# Fitting a nanobody to the IS66 accessory protein TnpB

How can a binder cover exposed hydrocarbon while also satisfying the charges and backbone groups around it? That is the problem posed by this site on the bacterial IS66 family insertion sequence element accessory protein TnpB, where a partly hydrophobic helix lies among loops bearing charged residues.

The target sequence: MIAADLANVQVWVATTPVDMRKSFDGLAEVVRSFLGHDPLSGSLFVFRNKGGHLVKILWWDRDGLAIYYKRLERGEFQFPRTGKPVIEISPEQLLRLLSGLNVKASKVA

The starting nanobody: QLQLVESGGGLVQAGGSMRLSCAASRNIIDYVMGWHRQAPGKQRELVAKIEDTTPYYADSVKGRFTISRDNTKNTVYLQMNSLKVEDTAVYYCAALSKENGDIYWGQGTQVTVSS

Co-folded model of the target and the binder:
Amino acid sequence: MIAADLANVQVWVATTPVDMRKSFDGLAEVVRSFLGHDPLSGSLFVFRNKGGHLVKILWWDRDGLAIYYKRLERGEFQFPRTGKPVIEISPEQLLRLLSGLNVKASKVA
Amino acid sequence: QLQLVESGGGLVQAGGSMRLSCAASRNIIDYVMGWHRQAPGKQRELVAKIEDTTPYYADSVKGRFTISRDNTKNTVYLQMNSLKVEDTAVYYCAALSKENGDIYWGQGTQVTVSS
């Protein structure tokens, strides 16, 4: 799990899936070009695969890009369903998402 | 694999209007389509994007620019109204695959707004 700094970080969730073969530069390009954010900002950028059982989180960690990668062995991550290509969630909502729990759209901007 | 060709750029006076077009080499229904621009000496920035029928705009162009798409013609448009000198840039069409997140770019079209 990502360290104690999570409480003060912005979290952006891409609602469009990506191929999990994308890594540091590929995900950063999606952030910059289609999410409209700076991948070096220190924010967390959350991506899923089409099947919804894989998640990658990209962030700038002081001197490099880092990726947290998780696979659910059963079921799918419960990503928010909205008409927007990217949404902000709270760090608490991110922890719920990573546990396979529902992240209700009523709390996302 | 996806090829994008922009057209419609040129010289326009401030306060004027211009429409850019982006022709895709294949069906665009499964793509998020967007327009970016790069002014001299600046980084390329997102101007507008459209997923299905839902548009999204940079604050600097909101209310002045309109993105639309015609899936039957595999074409995306950017209607630019109330143009300002600071809108001068090379405008790029871009596509993000909804299947895998691959990004495809056009070669750009110059828009010059004169005072």
């Amino acid at each position: 799990m990502i360290a104690a700094d999570l409480a003060n970080v912005q979290v952006w969730v891409a609602t469009t899936p990506v191929d999990m073969r994308k890594s540091f530069d590929g995900l950063a390009e999606v952030v910059r070009s289609f999410l409209g954010h700076d991948p070096l900002s220190g924010s967390l950028f959350v991506f899923r695969n089409k099947g919804g059982h894989l998640v990658k989180i990209l962030w700038w960690d002081r001197d490099g890009l880092a990726i947290y990668y998780k696979r659910l062995e059963r079921g799918e991550f419960q990503f928010p369903r909205t008409g927007k290509p990217v949404i902000e969630i709270s760090p608490e909502q991110l922890l719920r998402l990573l546990s396979g729990l529902n992240v209700k759209a009523s709390k996302v901007a | 694999q996806l090829q994008l060709v922009e057209s419609g750029g040129g010289l326009v006076q401030a306060g004027g209007s211009m429409r850019l077009s982006c022709a895709a080499s294949r069906n665009i229904i499964d793509y998020v389509m967007g327009w970016h621009r790069q002014a001299p000496g600046k980084q390329r920035e997102l101007v507008a994007k459209i997923e299905d029928t839902t548009p999204y705009y940079a604050d600097s162009v909101k209310g002045r620019f309109t993105i639309s798409r015609d899936n039957t013609k595999n074409t995306v448009y950017l209607q630019m109204n109330s143009l300002k000198v600071e809108d001068t840039a090379v405008y790029y069409c871009a596509a993000l695959s909804k299947e895998n997140g691959d990004i495809y770019w056009g070669q750009g079209t110059q828009v010059t707004v004169s005072s």

All structures and outcomes here are predictions from a structural model, plausible but untested by experiment. Numbering runs sequentially along each chain, without an antibody scheme. Each design alters the baseline, the best nanobody so far, mostly in its binding loops (CDRs).

## Design 1

Q: In CDR3, S97 grazes target T16 and P17, and the G101 backbone hydrogen-bonds to target K22. What does S97V+G101I do?

A: The modelled interface deteriorates sharply, leaving no reliable pose. Both new residues are β-branched and may restrict the loop's shape.

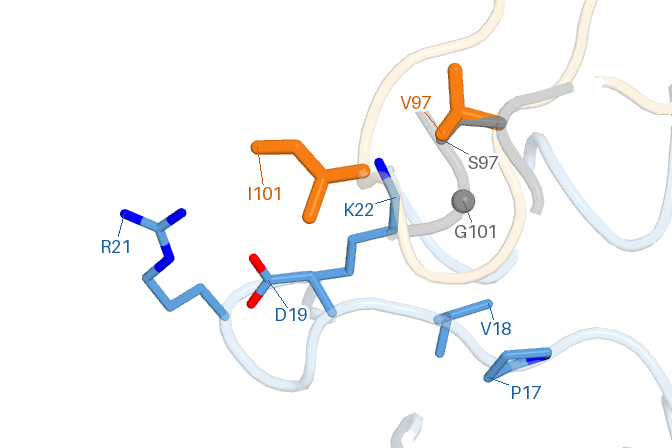
S97V+G101I overlaid on the baseline pose near target P17, D19 and K22, with old side chains gray, new ones orange and target residues blue. These views use one predicted model apiece and draw its polar contacts as dashes; the text counts only contacts that most of the models share.

## Design 2

Q: N100, next to G101, rests against target D19, and the N100 and D19 backbones share a hydrogen bond. How does N100L+G101L fare?

A: It is predicted to weaken binding greatly. No dependable pose emerges, but two leucines probably suit this charged edge poorly.

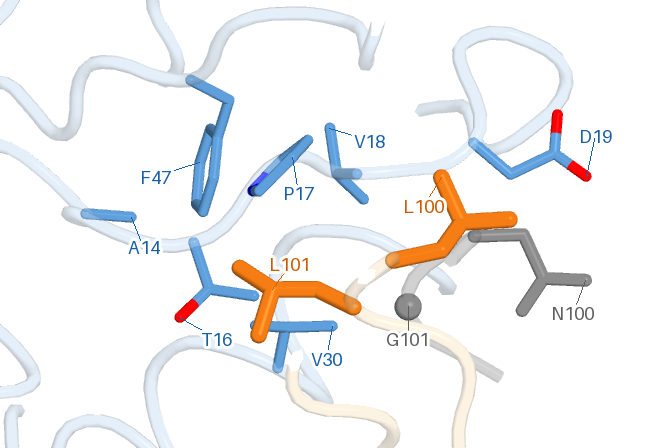
N100L+G101L with target residues including P17, V18 and D19.

## Design 3

Q: V32 in CDR1 contacts target F34, and K98 in CDR3 lies against target T16. What follows from V32I+K98L?

A: The modelled interaction gets weaker, and its geometry is uncertain. Either substitution could be responsible.

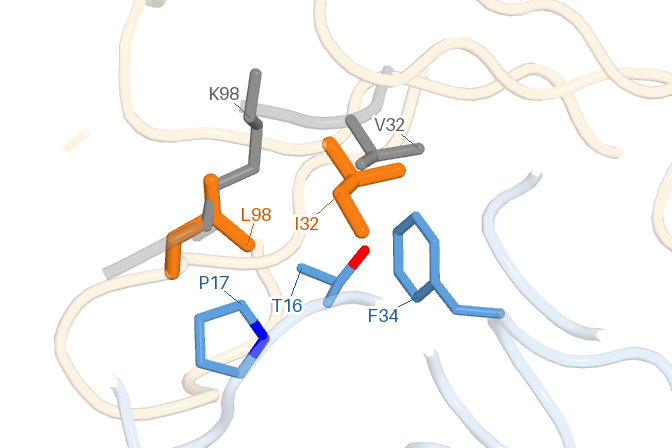
V32I+K98L beside target T16, P17 and F34.

## Design 4

Q: L96 in CDR3 sits on V30 and F34 of the target helix. What happens with L96P?

A: Predicted binding weakens greatly, with no trustworthy pose. Proline has less reach than leucine and lacks a backbone NH, so it may both uncover the helix and distort the loop.

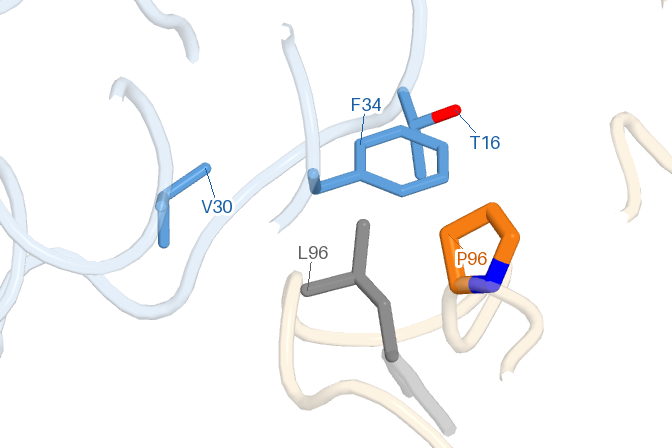
L96P near target T16, V30 and F34.

## Design 5

Q: E51 in CDR2 brushes target T16 and P85, while E99 in CDR3 forms a salt bridge with target K50. What does E51D+E99L do?

A: The modelled interface deteriorates, and the nanobody's placement becomes unclear. Leucine cannot form the salt bridge, a likely cost, though shortening residue 51 may also matter.

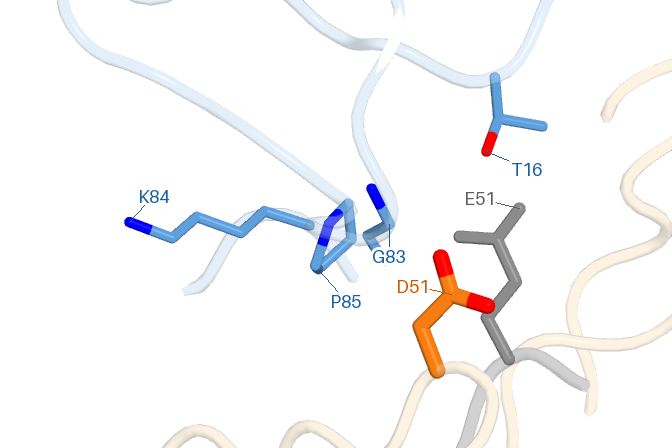
E51D with target T16, G83, K84 and P85.

## Design 6

Q: L96 meets target V30 and F34, and K98 meets target T16. How does L96V+K98Y compare?

A: The modelled interaction gets much weaker. Without a reliable pose the cause stays open: valine may fall short of the helix, or tyrosine may crowd its neighbours.

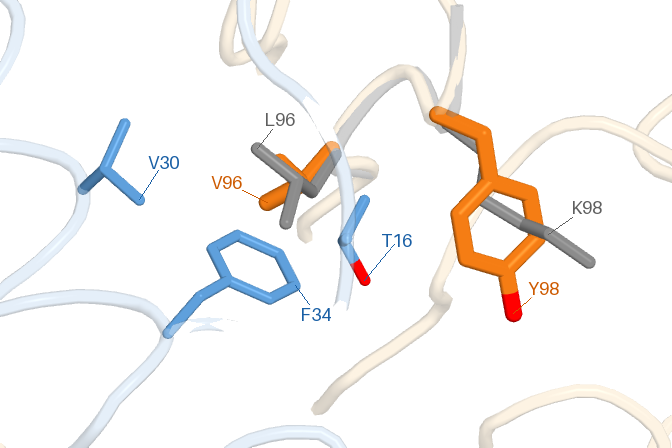
L96V+K98Y overlaid on the baseline pose near target T16, V30 and F34.

## Design 7

Q: L96N puts an amide where leucine touches target V30 and F34. What is the effect?

A: It is predicted to weaken binding substantially, and no clear pose remains. These hydrophobic side chains probably offer the amide nothing to replace its hydrogen bonds with water.

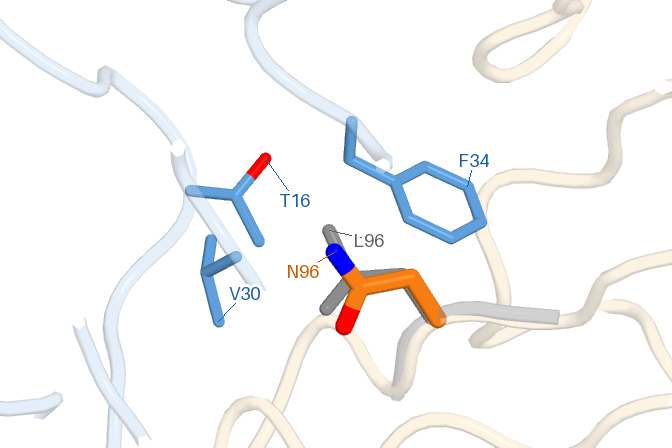
L96N overlaid on the baseline pose beside target T16, V30 and F34.

## Design 8

Q: E99 pairs with target K50, and the G101 backbone bonds to target K22. What comes of E99D+G101W?

A: The modelled interface deteriorates severely, with no settled arrangement. Aspartate keeps the charge, so the bulky tryptophan is the likelier cause.

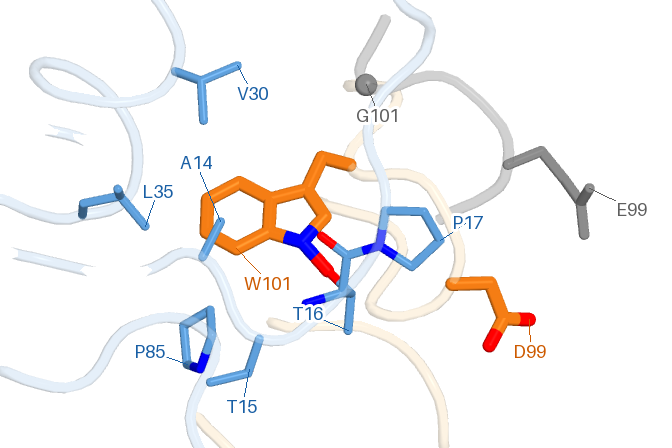
E99D+G101W with target residues including T16, P17 and V30.

## Design 9

Q: K49 in CDR2 hydrogen-bonds to the target F34 backbone and contacts target F34 and P85. I103 in CDR3 covers target E29, V30 and F34. What does K49M+I103N do?

A: Predicted binding falls steeply, and the pose is unresolved. Methionine cannot donate lysine's hydrogen bond, and asparagine removes hydrophobic surface, so both may contribute.

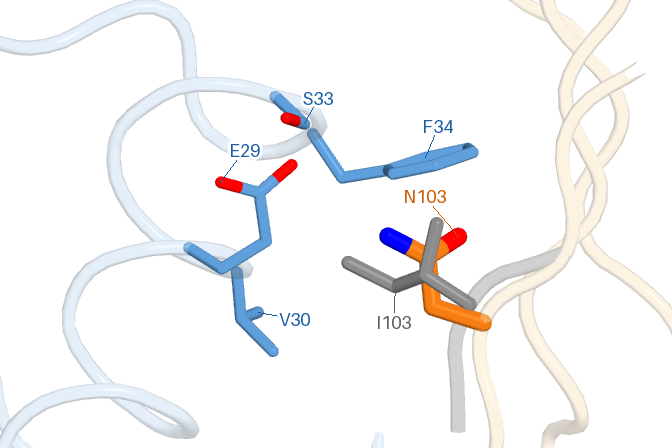
I103N overlaid on the baseline pose near target E29, V30, S33 and F34.

## Design 10

Q: T54 in CDR2 only just reaches target G83, while G101 bonds to target K22. How does T54Y+G101I fare?

A: The modelled interaction gets far weaker and lacks a reliable pose. As in earlier glycine replacements, the loop may have no room for a large side chain at 101.

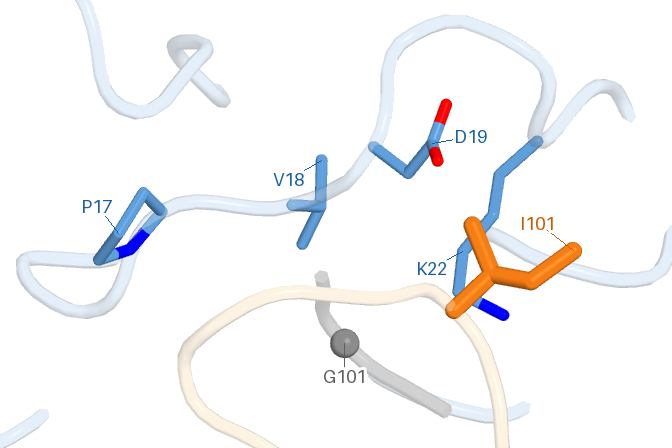
G101I overlaid on the baseline pose near target P17, V18, D19 and K22.

## Design 11

Q: L96 rests on target V30 and F34, and S97 skims target T16 and P17. What follows from L96H+S97T?

A: The pair is predicted to weaken binding greatly. New contacts cannot be assigned, but histidine's polar ring may fit the hydrophobic patch poorly, and threonine could add strain.

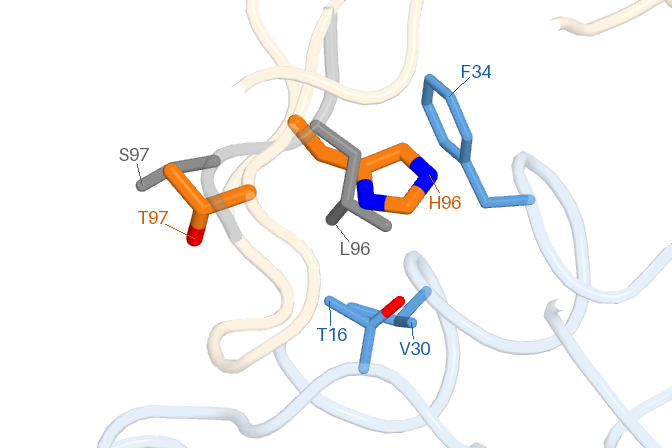
L96H+S97T overlaid on the baseline pose beside target T16, V30 and F34.

## Design 12

Q: T54 grazes target G83, and L96 covers target V30 and F34. What happens with T54Y+L96M?

A: The modelled interface improves, and this becomes the baseline. M96 still covers target V30 and F34, and Y54 still only grazes target G83, so the contacts do not explain the gain. Flexible methionine may fit the helix more closely, but neither substitution can be credited alone.

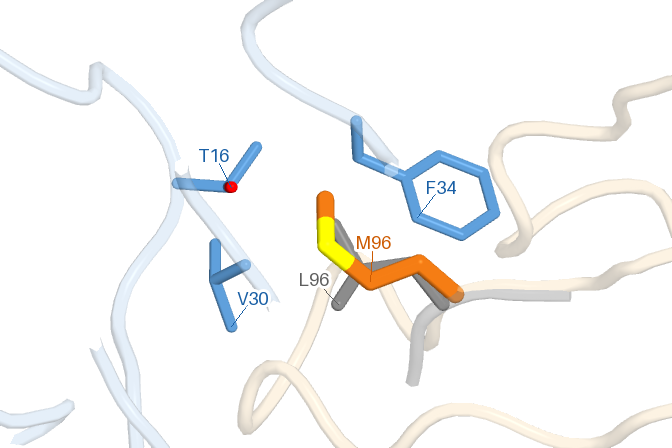
L96M with target T16, V30 and F34.

## Design 13

Q: M96 lies on target V30 and F34, and D102 in CDR3 forms a salt bridge with target K22. What does M96E+D102E do?

A: The modelled interaction gets much weaker, without a dependable pose. Burying a charge against the hydrophobic patch is probably costly, and the longer acid at 102 may misalign the salt bridge.

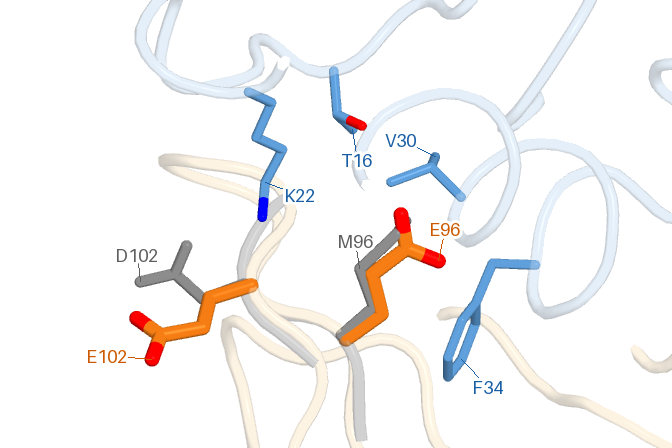
M96E+D102E overlaid on the baseline pose near target K22, V30 and F34.

## Design 14

Q: V32 touches target F34. What is the effect of V32I alone?

A: It is predicted to strengthen binding greatly and joins the baseline. I32 touches the same phenylalanine, and its extra carbon plausibly fills a gap beside the ring. This casts suspicion on K98L in design 3, although the baseline there also differs at 54 and 96.

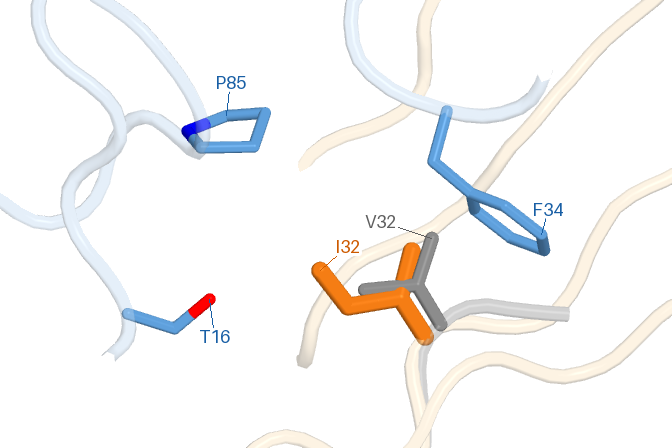
V32I beside target T16, F34 and P85.

## Design 15

Q: In this baseline, E51 rests against target P85, and E99 pairs with target K50. How does E51M+E99D compare?

A: The modelled interaction gets stronger, and both substitutions are carried forward. M51 contacts target T16, G83, K84 and P85, while D99 keeps the salt bridge. Nearby, K49 gains a hydrogen bond to the target L35 backbone and contact with target P85, and Y54 settles against target K84. An uncharged, flexible residue at 51 may let CDR2 sit closer, though its share is not isolated.

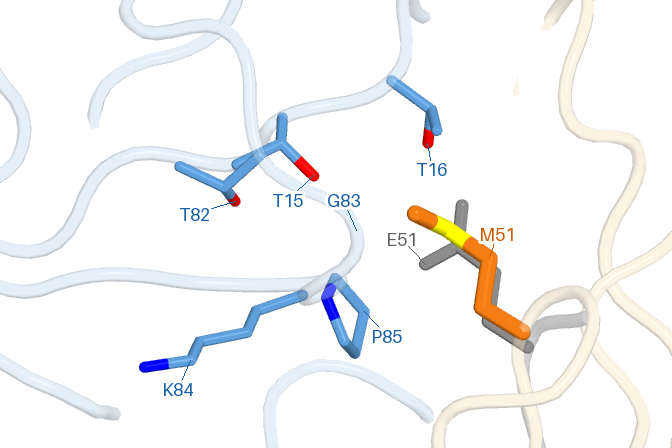
E51M with target residues including T16, G83, K84 and P85.

## Design 16

Q: A94 in CDR3 contacts target F34, and G101 now lightly touches target P17, V18, K22 and V30. What comes of A94S+G101I?

A: The modelled interface deteriorates sharply, and no reliable pose is found. Isoleucine may again crowd the loop, while serine may bring an unsatisfied hydroxyl to the aromatic ring.

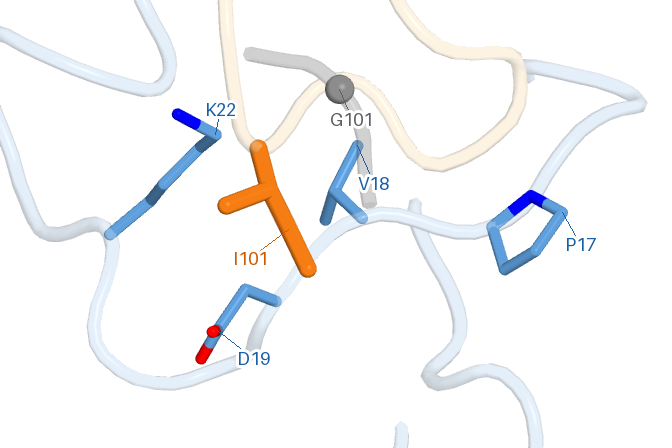
G101I overlaid on the baseline pose beside target P17, V18, D19 and K22.

## What this target wants

The best overall is design 15, which carries V32I+E51M+T54Y+L96M+E99D and is predicted to bind far more strongly than the starting nanobody.

Its sequence: QLQLVESGGGLVQAGGSMRLSCAASRNIIDYIMGWHRQAPGKQRELVAKIMDTYPYYADSVKGRFTISRDNTKNTVYLQMNSLKVEDTAVYYCAAMSKDNGDIYWGQGTQVTVSS

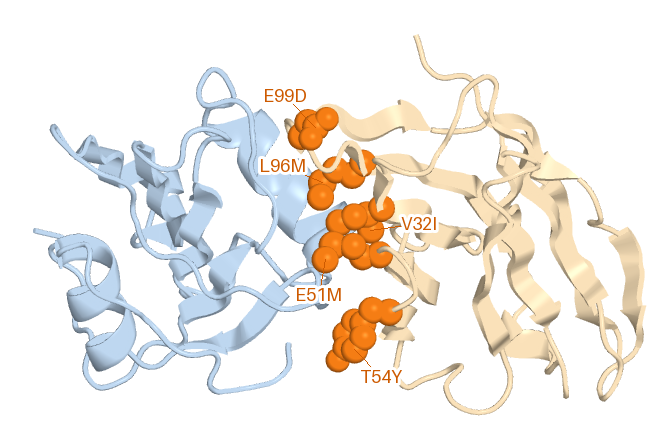
The whole final complex, with the target pale blue, the binder pale orange and side chains that differ from the start as orange spheres.

The predictions favor hydrophobic cover for the target helix. Binder I32, A94, M96 and I103 surround target F34, with M96 and I103 also reaching target V30. Isoleucine at 32 is the only gain shown in isolation. At 96, leucine or methionine suits, whereas designs with proline, valine, or a polar or charged residue fare much worse.

Around this core, the model keeps polar partners. Framework H36 hydrogen-bonds to the backbone of target S33, a residue that W105 also contacts, and K49 bonds to the target F34 and L35 backbones. Acids at binder 99 and 102 pair with target K50 and K22, N100 bonds backbone to backbone with target D19, and K98 lies on target T16. In CDR2, methionine at 51 and tyrosine at 54 cover the target loop from G83 to P85, with Y54 also hydrogen-bonding to target K84.

The predictions also favor keeping glycine at 101, since every design with a bulky residue there deteriorates greatly, although each carries a second substitution. Overall, they favor modest adjustments to hydrophobic packing, while avoiding polar groups in the core and hydrophobic replacements for the polar tip of CDR3.